# Fitting a minibinder to an Mrr domain protein

The target is a restriction endonuclease type IV Mrr domain-containing protein from Actinophytocola sp.: MVNSRYLTNAVEDHVRDVLSDKYETVFTRQVLRLQPGGYHEFDAVSDNRRIVASIKTASGGRHPTGNVLNCIAELYFLSLVRASKRILVLTSAELQQLFARTMDGKVAHGIETVHIPLPTEVASRVAAVQLAASDEIQPVLDAAELRAVGGH

The starting binder has 69 residues: TIDEIIEYLSQYLSPEQLAEARKELEKSGMSPEHLKIFLIYVKAMVDVVGPESETVIRPFNMLMSMHKN

Predicted starting complex, target first:
């Protein structure tokens, strides 16, 4: 069973639903052109492309330095896209707190950082997958498990 | 400017690494405004990883990867 990849997709679907309710539009994963050139895939883009969000589902506990660097990289990518609203979504309270301390007094380019907590049943499954990945071999998991541990 | 980014990186990187970084920045075609933003984010990442040269080159490479396509 490839539950780490499916779990990540389920978490992202939940976040896109929350964003869709808040902004009253559909959000989908899309590749967008960046202003100086190049392309980046953003996890949640509104139908009219005016709202762009990146979703980080990683916890802050296993690889805190790497997870924070990935968050900073996504802020950089968001700074390069043309949009009316640009959002970094963090699903882990631990990662959000670590990221907030790291960025205190630094970047403020109109990019919102929001915490969208995981639903209880999803949080329980995420905790179980993270524990299993660190301590046991899961017979049905494949290379996609590494993705769930490090986020994108 | 590119010179400002190179001066910042000079405290961590070797002359050979600095020469390569300058070439990549020049090829990127970034405006002065985008270069200023780039430096802000490089500094933020360096605060996270610490001042070792191998560590500092990684944040630079992560952000430059966007401009190589």
């Amino acid at each position: 069973m490839v539950n780490s990849r499916y779990l990540t997709n389920a978490v992202e679907d939940h976040v896109r639903d929350v964003l869709s309710d808040k902004y009253e539009t559909v959000f989908t994963r899309q590749v967008l052109r960046l202003q100086p050139g190049g392309y980046h895939e953003f996890d949640a883009v509104s139908d009219n492309r005016r709202i762009v969000a990146s979703i980080k589902t990683a916890s802050g506990g296993r690889h805190p330095t790497g997870n924070v660097l990935n968050c900073i990289a996504e802020l950089y990518f968001l700074s390069l896209v043309r949009a009316s609203k640009r959002i970094l979504v963090l699903t882990s309270a631990e990662l959000q707190q670590l990221f907030a301390r790291t960025m205190d007094g630094k970047v403020a380019h109109g990019i919102e950082t929001v915490h969208i907590p995981l639903p209880t049943e999803v949080a329980s499954r995420v905790a179980a997958v993270q524990l299993a990945a660190s301590d046991e071999i899961q017979p049905v998991l494949d290379a996609a498990e590494l993705r769930a541990v490090g986020g994108h | 400017t590119i010179d400002e980014i190179i001066e910042y990186l000079s405290q961590y990187l070797s002359p050979e690494q600095l020469a390569e970084a300058r070439k990549e920045l020049e090829k990127s075609g970034m405006s002065p405004e985008h270069l200023k933003i780039f430096l802000i984010y490089v500094k933020a990442m360096v605060d996270v990883v610490g001042p070792e040269s191998e560590t500092v080159i990684r944040p630079f490479n992560m952000l430059m990867s966007m401009h190589k396509n």

The binder's third and fourth helices lie against a target helix bearing L69, I72 and Y76. On the target, this site is flanked by the strands and loop from L34 to Y39 and by a loop carrying K106 and V107. Every structure and binding effect here comes from computation, not measurement.

## The face of helix 3

Binder I40 only grazes target V107 and H109. Is I40E an upgrade? No, it's predicted to be a sideways move. Glutamate touches V107 and hydrogen-bonds to H109, suggesting an edge position that tolerates charge. I40 stays.

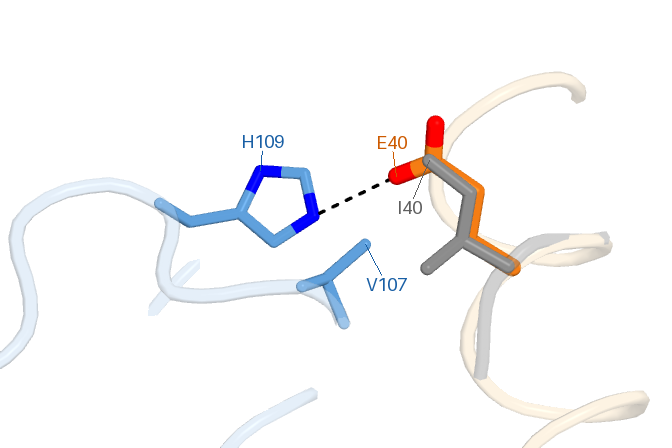
I40E beside target V107 and H109, with the old side chain gray, the new one orange and target residues blue. Only one of the repeated predictions is pictured each time, with dashes for its possible hydrogen bonds; some don't hold up in repeat predictions, and the text doesn't count them.

Binder Y41 nestles among target I72, L75, Y76, V107 and H109. Does Y41D at least match the best design so far? No, its predicted binding falls far short. The binder has no dependable placement, probably because a small charged group cannot replace a ring in this oily pocket.

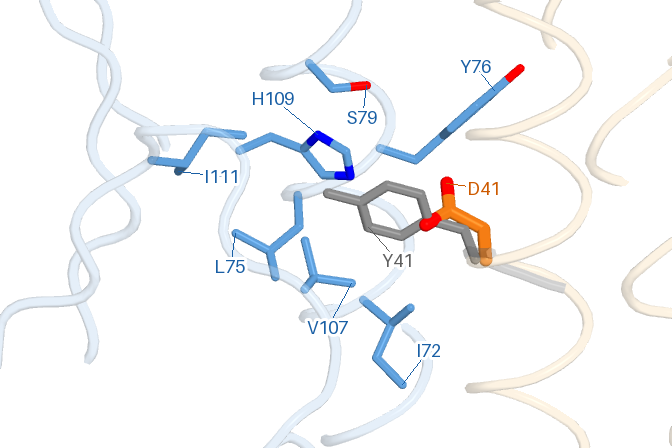
Y41D laid onto the earlier pose, near target I72, L75, Y76 and V107.

Binder M45 touches target L69, I72 and A73, while V48 meets target T65, V68 and L69. Binder R58 brushes target L69, and H67 meets target P36 and hydrogen-bonds to Y76. Does M45I/V48F/R58K/H67F weaken or strengthen the grip? It weakens the predicted grip sharply, leaving the pose uncertain. Crowding at position 48 is plausible, but no swap can be singled out.

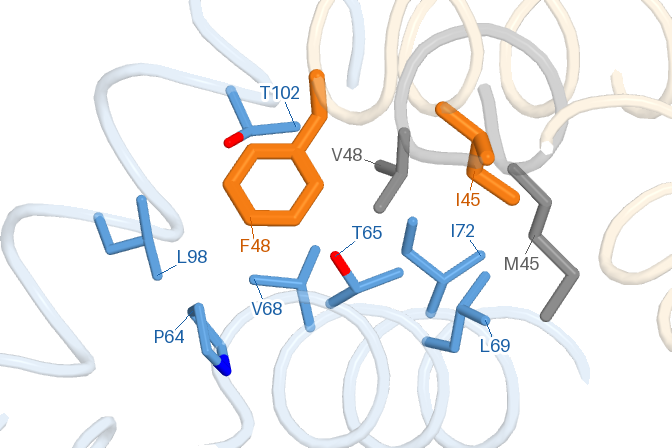
V48F and M45I near target T65, V68, L69 and I72.

Would M45D alone, replacing the methionine over target L69, I72 and A73, destabilise the complex? Yes, the complex is predicted to be less stable, with no reliable pose. Aspartate likely pays to shed water against a surface offering no compensating charge.

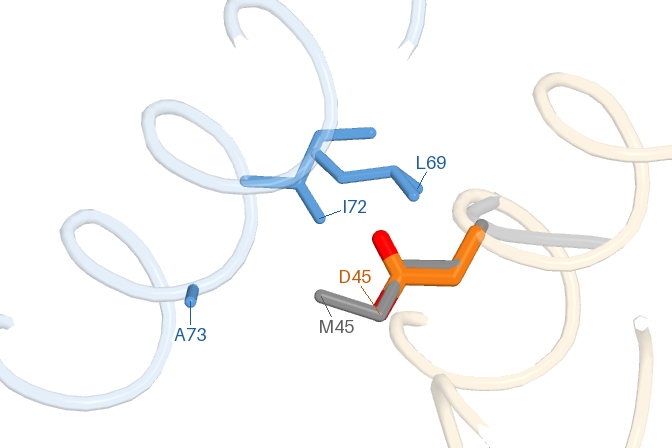
M45D laid onto the earlier pose, facing target L69, I72 and A73.

## Helix 4 and its neighbours

Neither binder K23 nor P59 has steady target contact. Is K23Q/P59V an upgrade? No, predicted binding is about level. The new residues also stay off the target, which may be why little changes, although binder L63 loses target A73 and binder M66 loses target L34. The starting design remains the base.

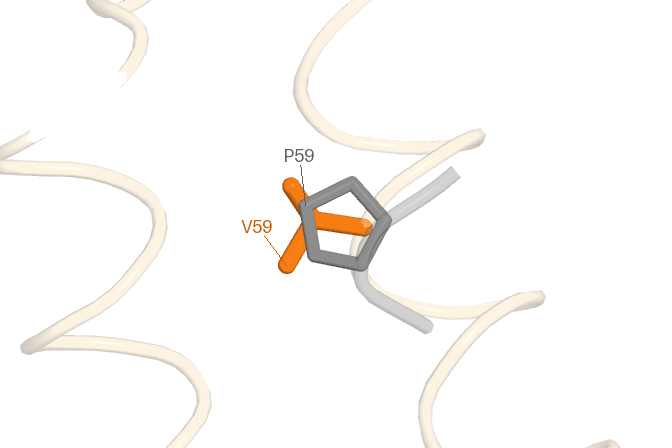
P59V, with no target residue close enough to draw.

Binder L63 rests on target A73 and Y76. Does L63R clear the bar set by the best design so far? No, it is predicted to fall short, and its placement is unclear. A long, charged side chain probably suits this hydrophobic spot poorly.

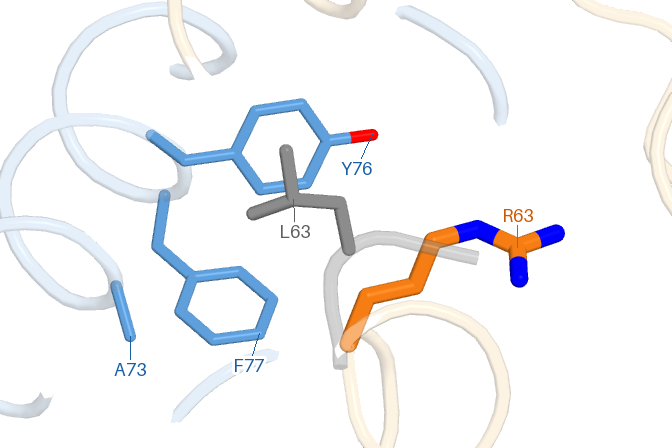
L63R near target A73, Y76 and F77.

Y41L/P59V changes the binder ring beside target I72, L75 and Y76, plus the proline away from the interface. Does the grip loosen or tighten? It is predicted to loosen greatly, with no convincing pose. P59V was tolerated alongside K23Q, so suspicion falls on leucine, which is oily but lacks a broad, flat face.

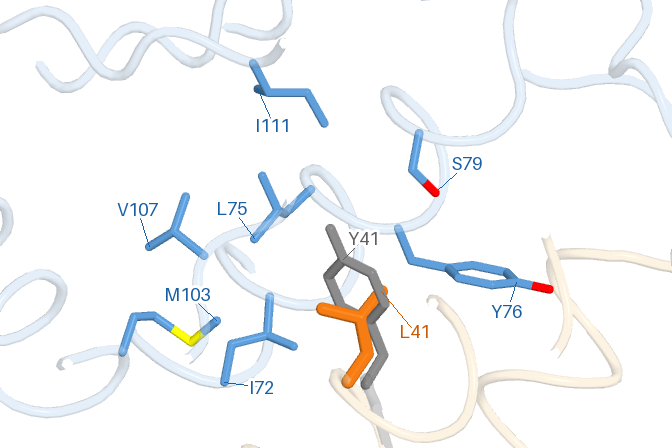
Y41L among target I72, L75, Y76 and V107.

Binder T1 has no steady target contact, while H67 touches target P36 and hydrogen-bonds to Y76. Would T1M/H67Q destabilise the complex? No, it is predicted to be far more stable, and both swaps carry forward. Q67 keeps the Y76 bond but loses P36, and M1 stays off the target. Binder I37 now touches target H109 and binder Y41 hydrogen-bonds to it, while binder M66 loses target L34. These modest shifts don't clearly explain so large a gain, and neither swap is tested alone.

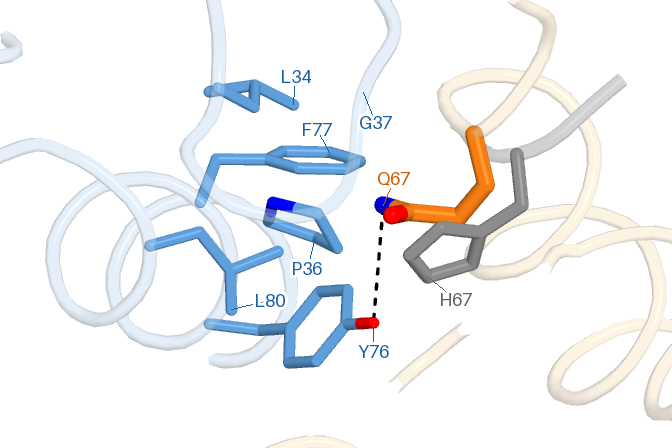
H67Q near target P36, G37, Y76 and F77.

## Around the target's I72 and Y76

Binder F38 leans on target Y76, and binder K68 has no steady partner. Is F38E/K68N an upgrade? No, it's a large predicted downgrade with an unresolved pose. Trading a ring for a charge against Y76 seems the likelier cause, though the swaps come together.

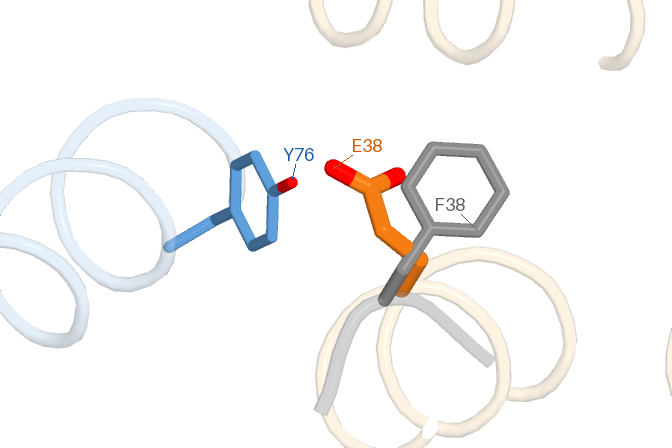
F38E laid onto the earlier pose, beside target Y76.

Binder A44 touches target I72 and K106. Can A44I hold its own against the best design so far? Yes, it roughly matches it in predicted binding. Isoleucine adds target M103, and binder helix 4 picks up target L69, N70 and F77. But binder I37's contact and Y41's hydrogen bond with target H109 go, as does binder M45's contact with target A73. Gains and losses may cancel, and A44 stays.

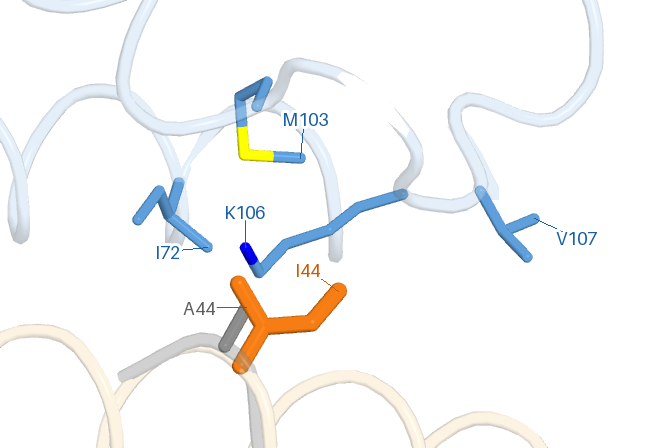
A44I near target I72, M103, K106 and V107.

Binder I37 touches target Y76 and H109, and Y41 meets target L75 and Y76 while hydrogen-bonding to H109. Binder R58 and P59 have no steady partners. What does I37V/Y41F/R58Q/P59V do to the grip? It weakens it greatly in the prediction, with no trustworthy pose. Valine shortens one side chain and phenylalanine removes a hydroxyl, but the loss can't be assigned to either.

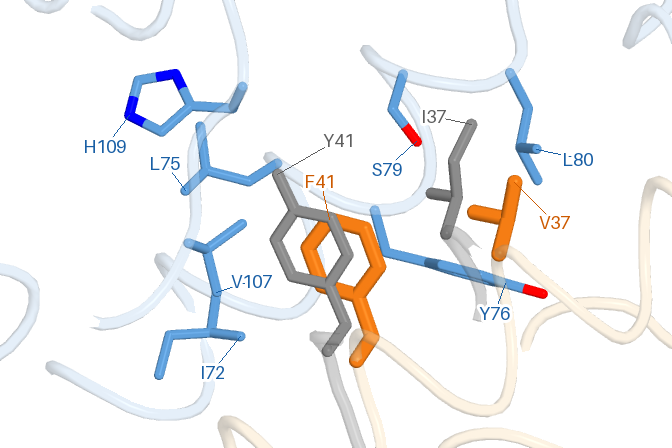
Y41F and I37V near target L75, Y76, V107 and H109.

Y41R/M62F replaces that same tyrosine and a binder methionine that skims target L69, N70, A73 and F77. Would it unsettle the complex? Yes, predicted stability drops steeply and the placement is doubtful. This fits a need for a ring at position 41, though M62F may contribute.

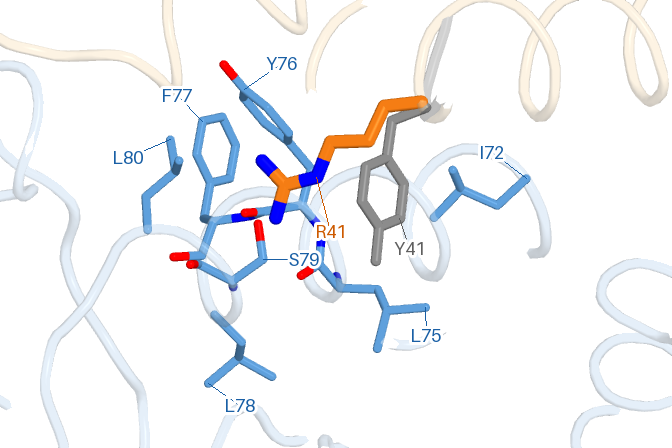
Y41R laid onto the earlier pose, near target I72, L75 and Y76.

## The interface's two ends

Binder H34 lies against target Q35 and P36, and binder D47 forms a salt bridge with target K106. Is H34Y/D47E an upgrade? No, the prediction is about even. Y34 adds a hydrogen bond to Q35 and reaches target L80, and E47 keeps the bridge. Binder I37 and Y41 lose target H109, perhaps offsetting the additions. Neither swap is kept.

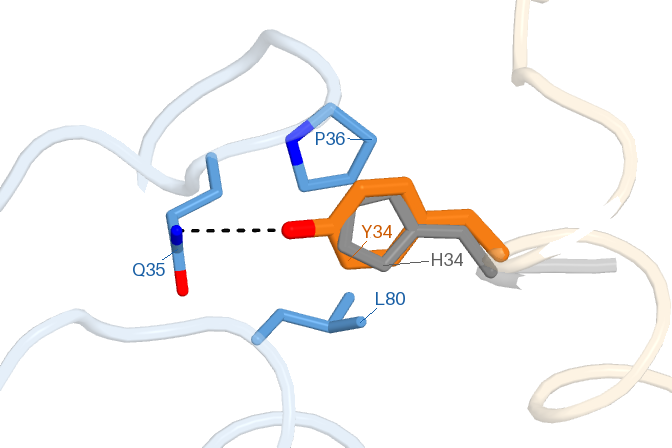
H34Y beside target Q35, P36 and L80.

H34N/A44Y changes the binder histidine at target Q35 and P36 and the alanine at target I72 and K106. Does it meet the bar? No, predicted binding falls well below it, without a settled pose. Tyrosine may be too bulky where isoleucine fits, and asparagine may cover the loop poorly.

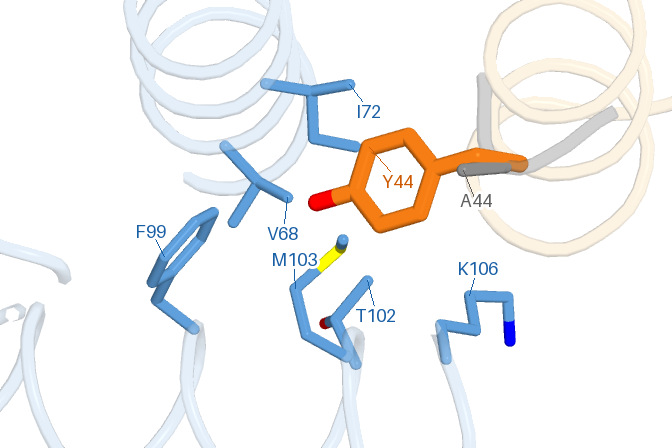
A44Y laid onto the earlier pose, near target I72, M103 and K106.

Does H34Q alone, again facing target Q35 and P36, weaken or strengthen the grip? It weakens the predicted grip. Glutamine keeps only P36. Binder I40 gains target V107, but binder I37 loses target Y76 and H109, and binder Y41 loses its H109 bond. A ring at position 34 may help seat the helix.

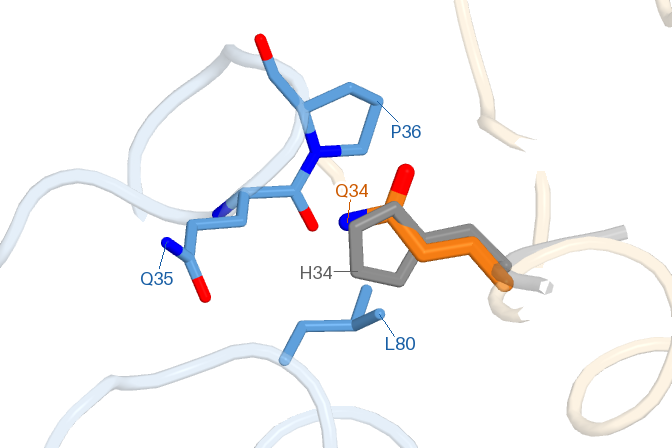
H34Q beside target Q35, P36 and L80.

Binder V48 meets target T65, V68 and L69, and binder L63 meets target A73 and Y76. Would V48M/L63V destabilise the complex? Yes, heavily, according to a prediction that yields no firm pose. Both stay hydrophobic, so shape may be the trouble: one grows and the other shrinks.

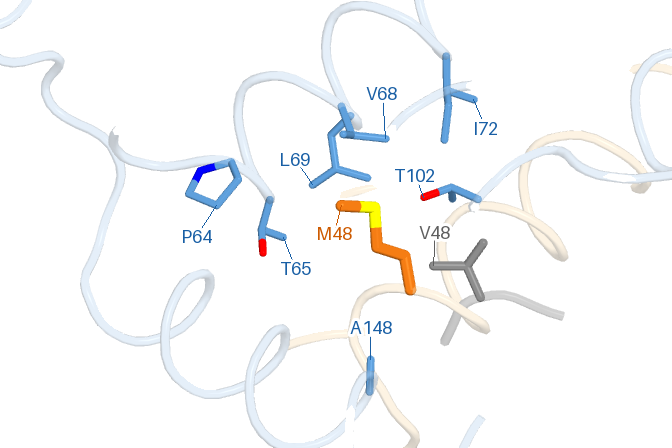
V48M near target T65, V68, L69 and I72.

## Where helix 4 meets the strands

Binder M66 touches target H40 and F77. Is M66F an upgrade? Yes, it's a predicted upgrade, and it becomes the best design so far. The ring leaves H40 and meets target L34, P36, G37, Y76, F77 and L80, apparently filling the space between strands and helix. Binder I37 loses target H109.

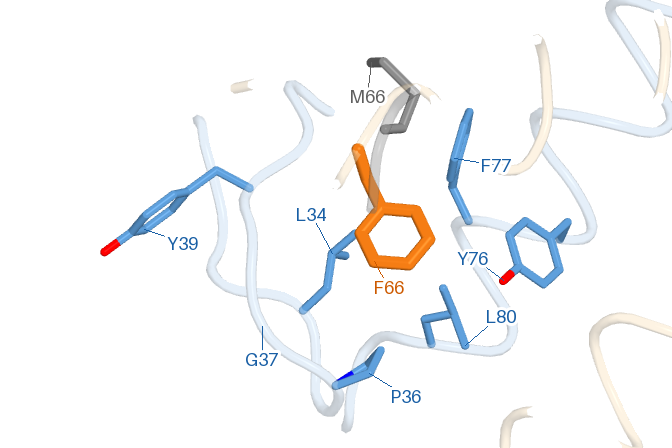
M66F among target L34, P36, Y76, F77 and L80.

Binder H34 now touches target Q35 and P36, and Y41 touches target L75 and Y76. Binder F66 sits between the target's strands and helix, while Q67 has no steady partner. Does H34Y/Y41F/F66P/Q67H at least equal the best design so far? Yes, it is predicted to surpass it, and all the swaps are kept.

Y34 hydrogen-bonds to target Q35 and adds L80, while F41 adds target I72 and V107, which binder I40 also gains. P66 retains target L34 and F77 and forms a backbone-to-backbone hydrogen bond with target Y39. H67 hydrogen-bonds to target Y76 and the backbone of G37. These bonds may make up for the lost ring at position 66, but no swap earns credit alone. Evidently Y41F can be tolerated, despite featuring in an earlier losing round.

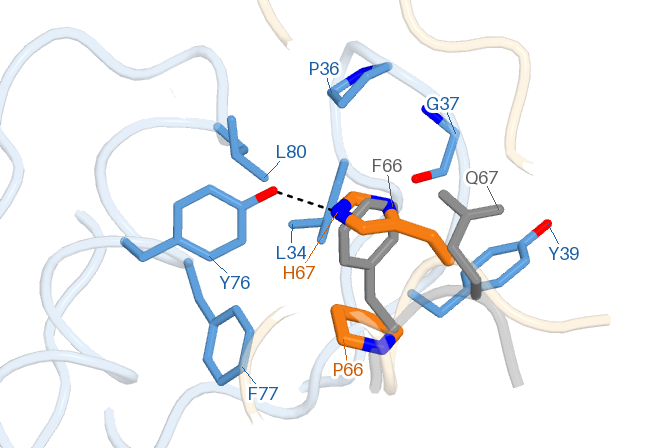
F66P and Q67H near target L34, G37, Y39, Y76 and F77.

## What this target wants

The best design overall carries T1M/H34Y/Y41F/M66P and is predicted to bind far better than the start: MIDEIIEYLSQYLSPEQLAEARKELEKSGMSPEYLKIFLIFVKAMVDVVGPESETVIRPFNMLMSPHKN

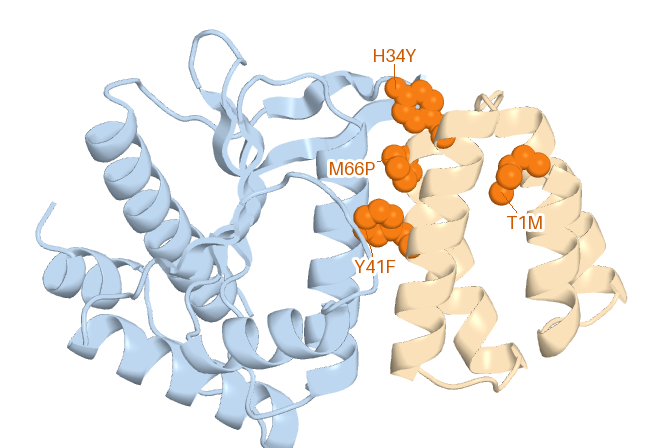
The final complex, with the target pale blue, the binder pale orange and side chains that differ from the start as orange spheres.

The predictions favor a hydrophobic face against target L69, I72, A73 and Y76. Binder position 41 does best with tyrosine or phenylalanine, supported by I37, F38, M45, V48 and L63. Charge at 45 or 63 hurts. So does charge at 41, and combinations that enlarge 48, put glutamate at 38 or put tyrosine at 44 also fare badly.

At the edges, the predictions favor a ring at binder position 34 against target Q35 and P36, and the leading designs keep an acid at 47 beside target K106. Near the target's strands, position 66 benefits from phenylalanine, or from proline in the final combination, where histidine at 67 supplies hydrogen bonds. Binder positions 40 and 44 tolerate glutamate and isoleucine respectively, with no predicted gain.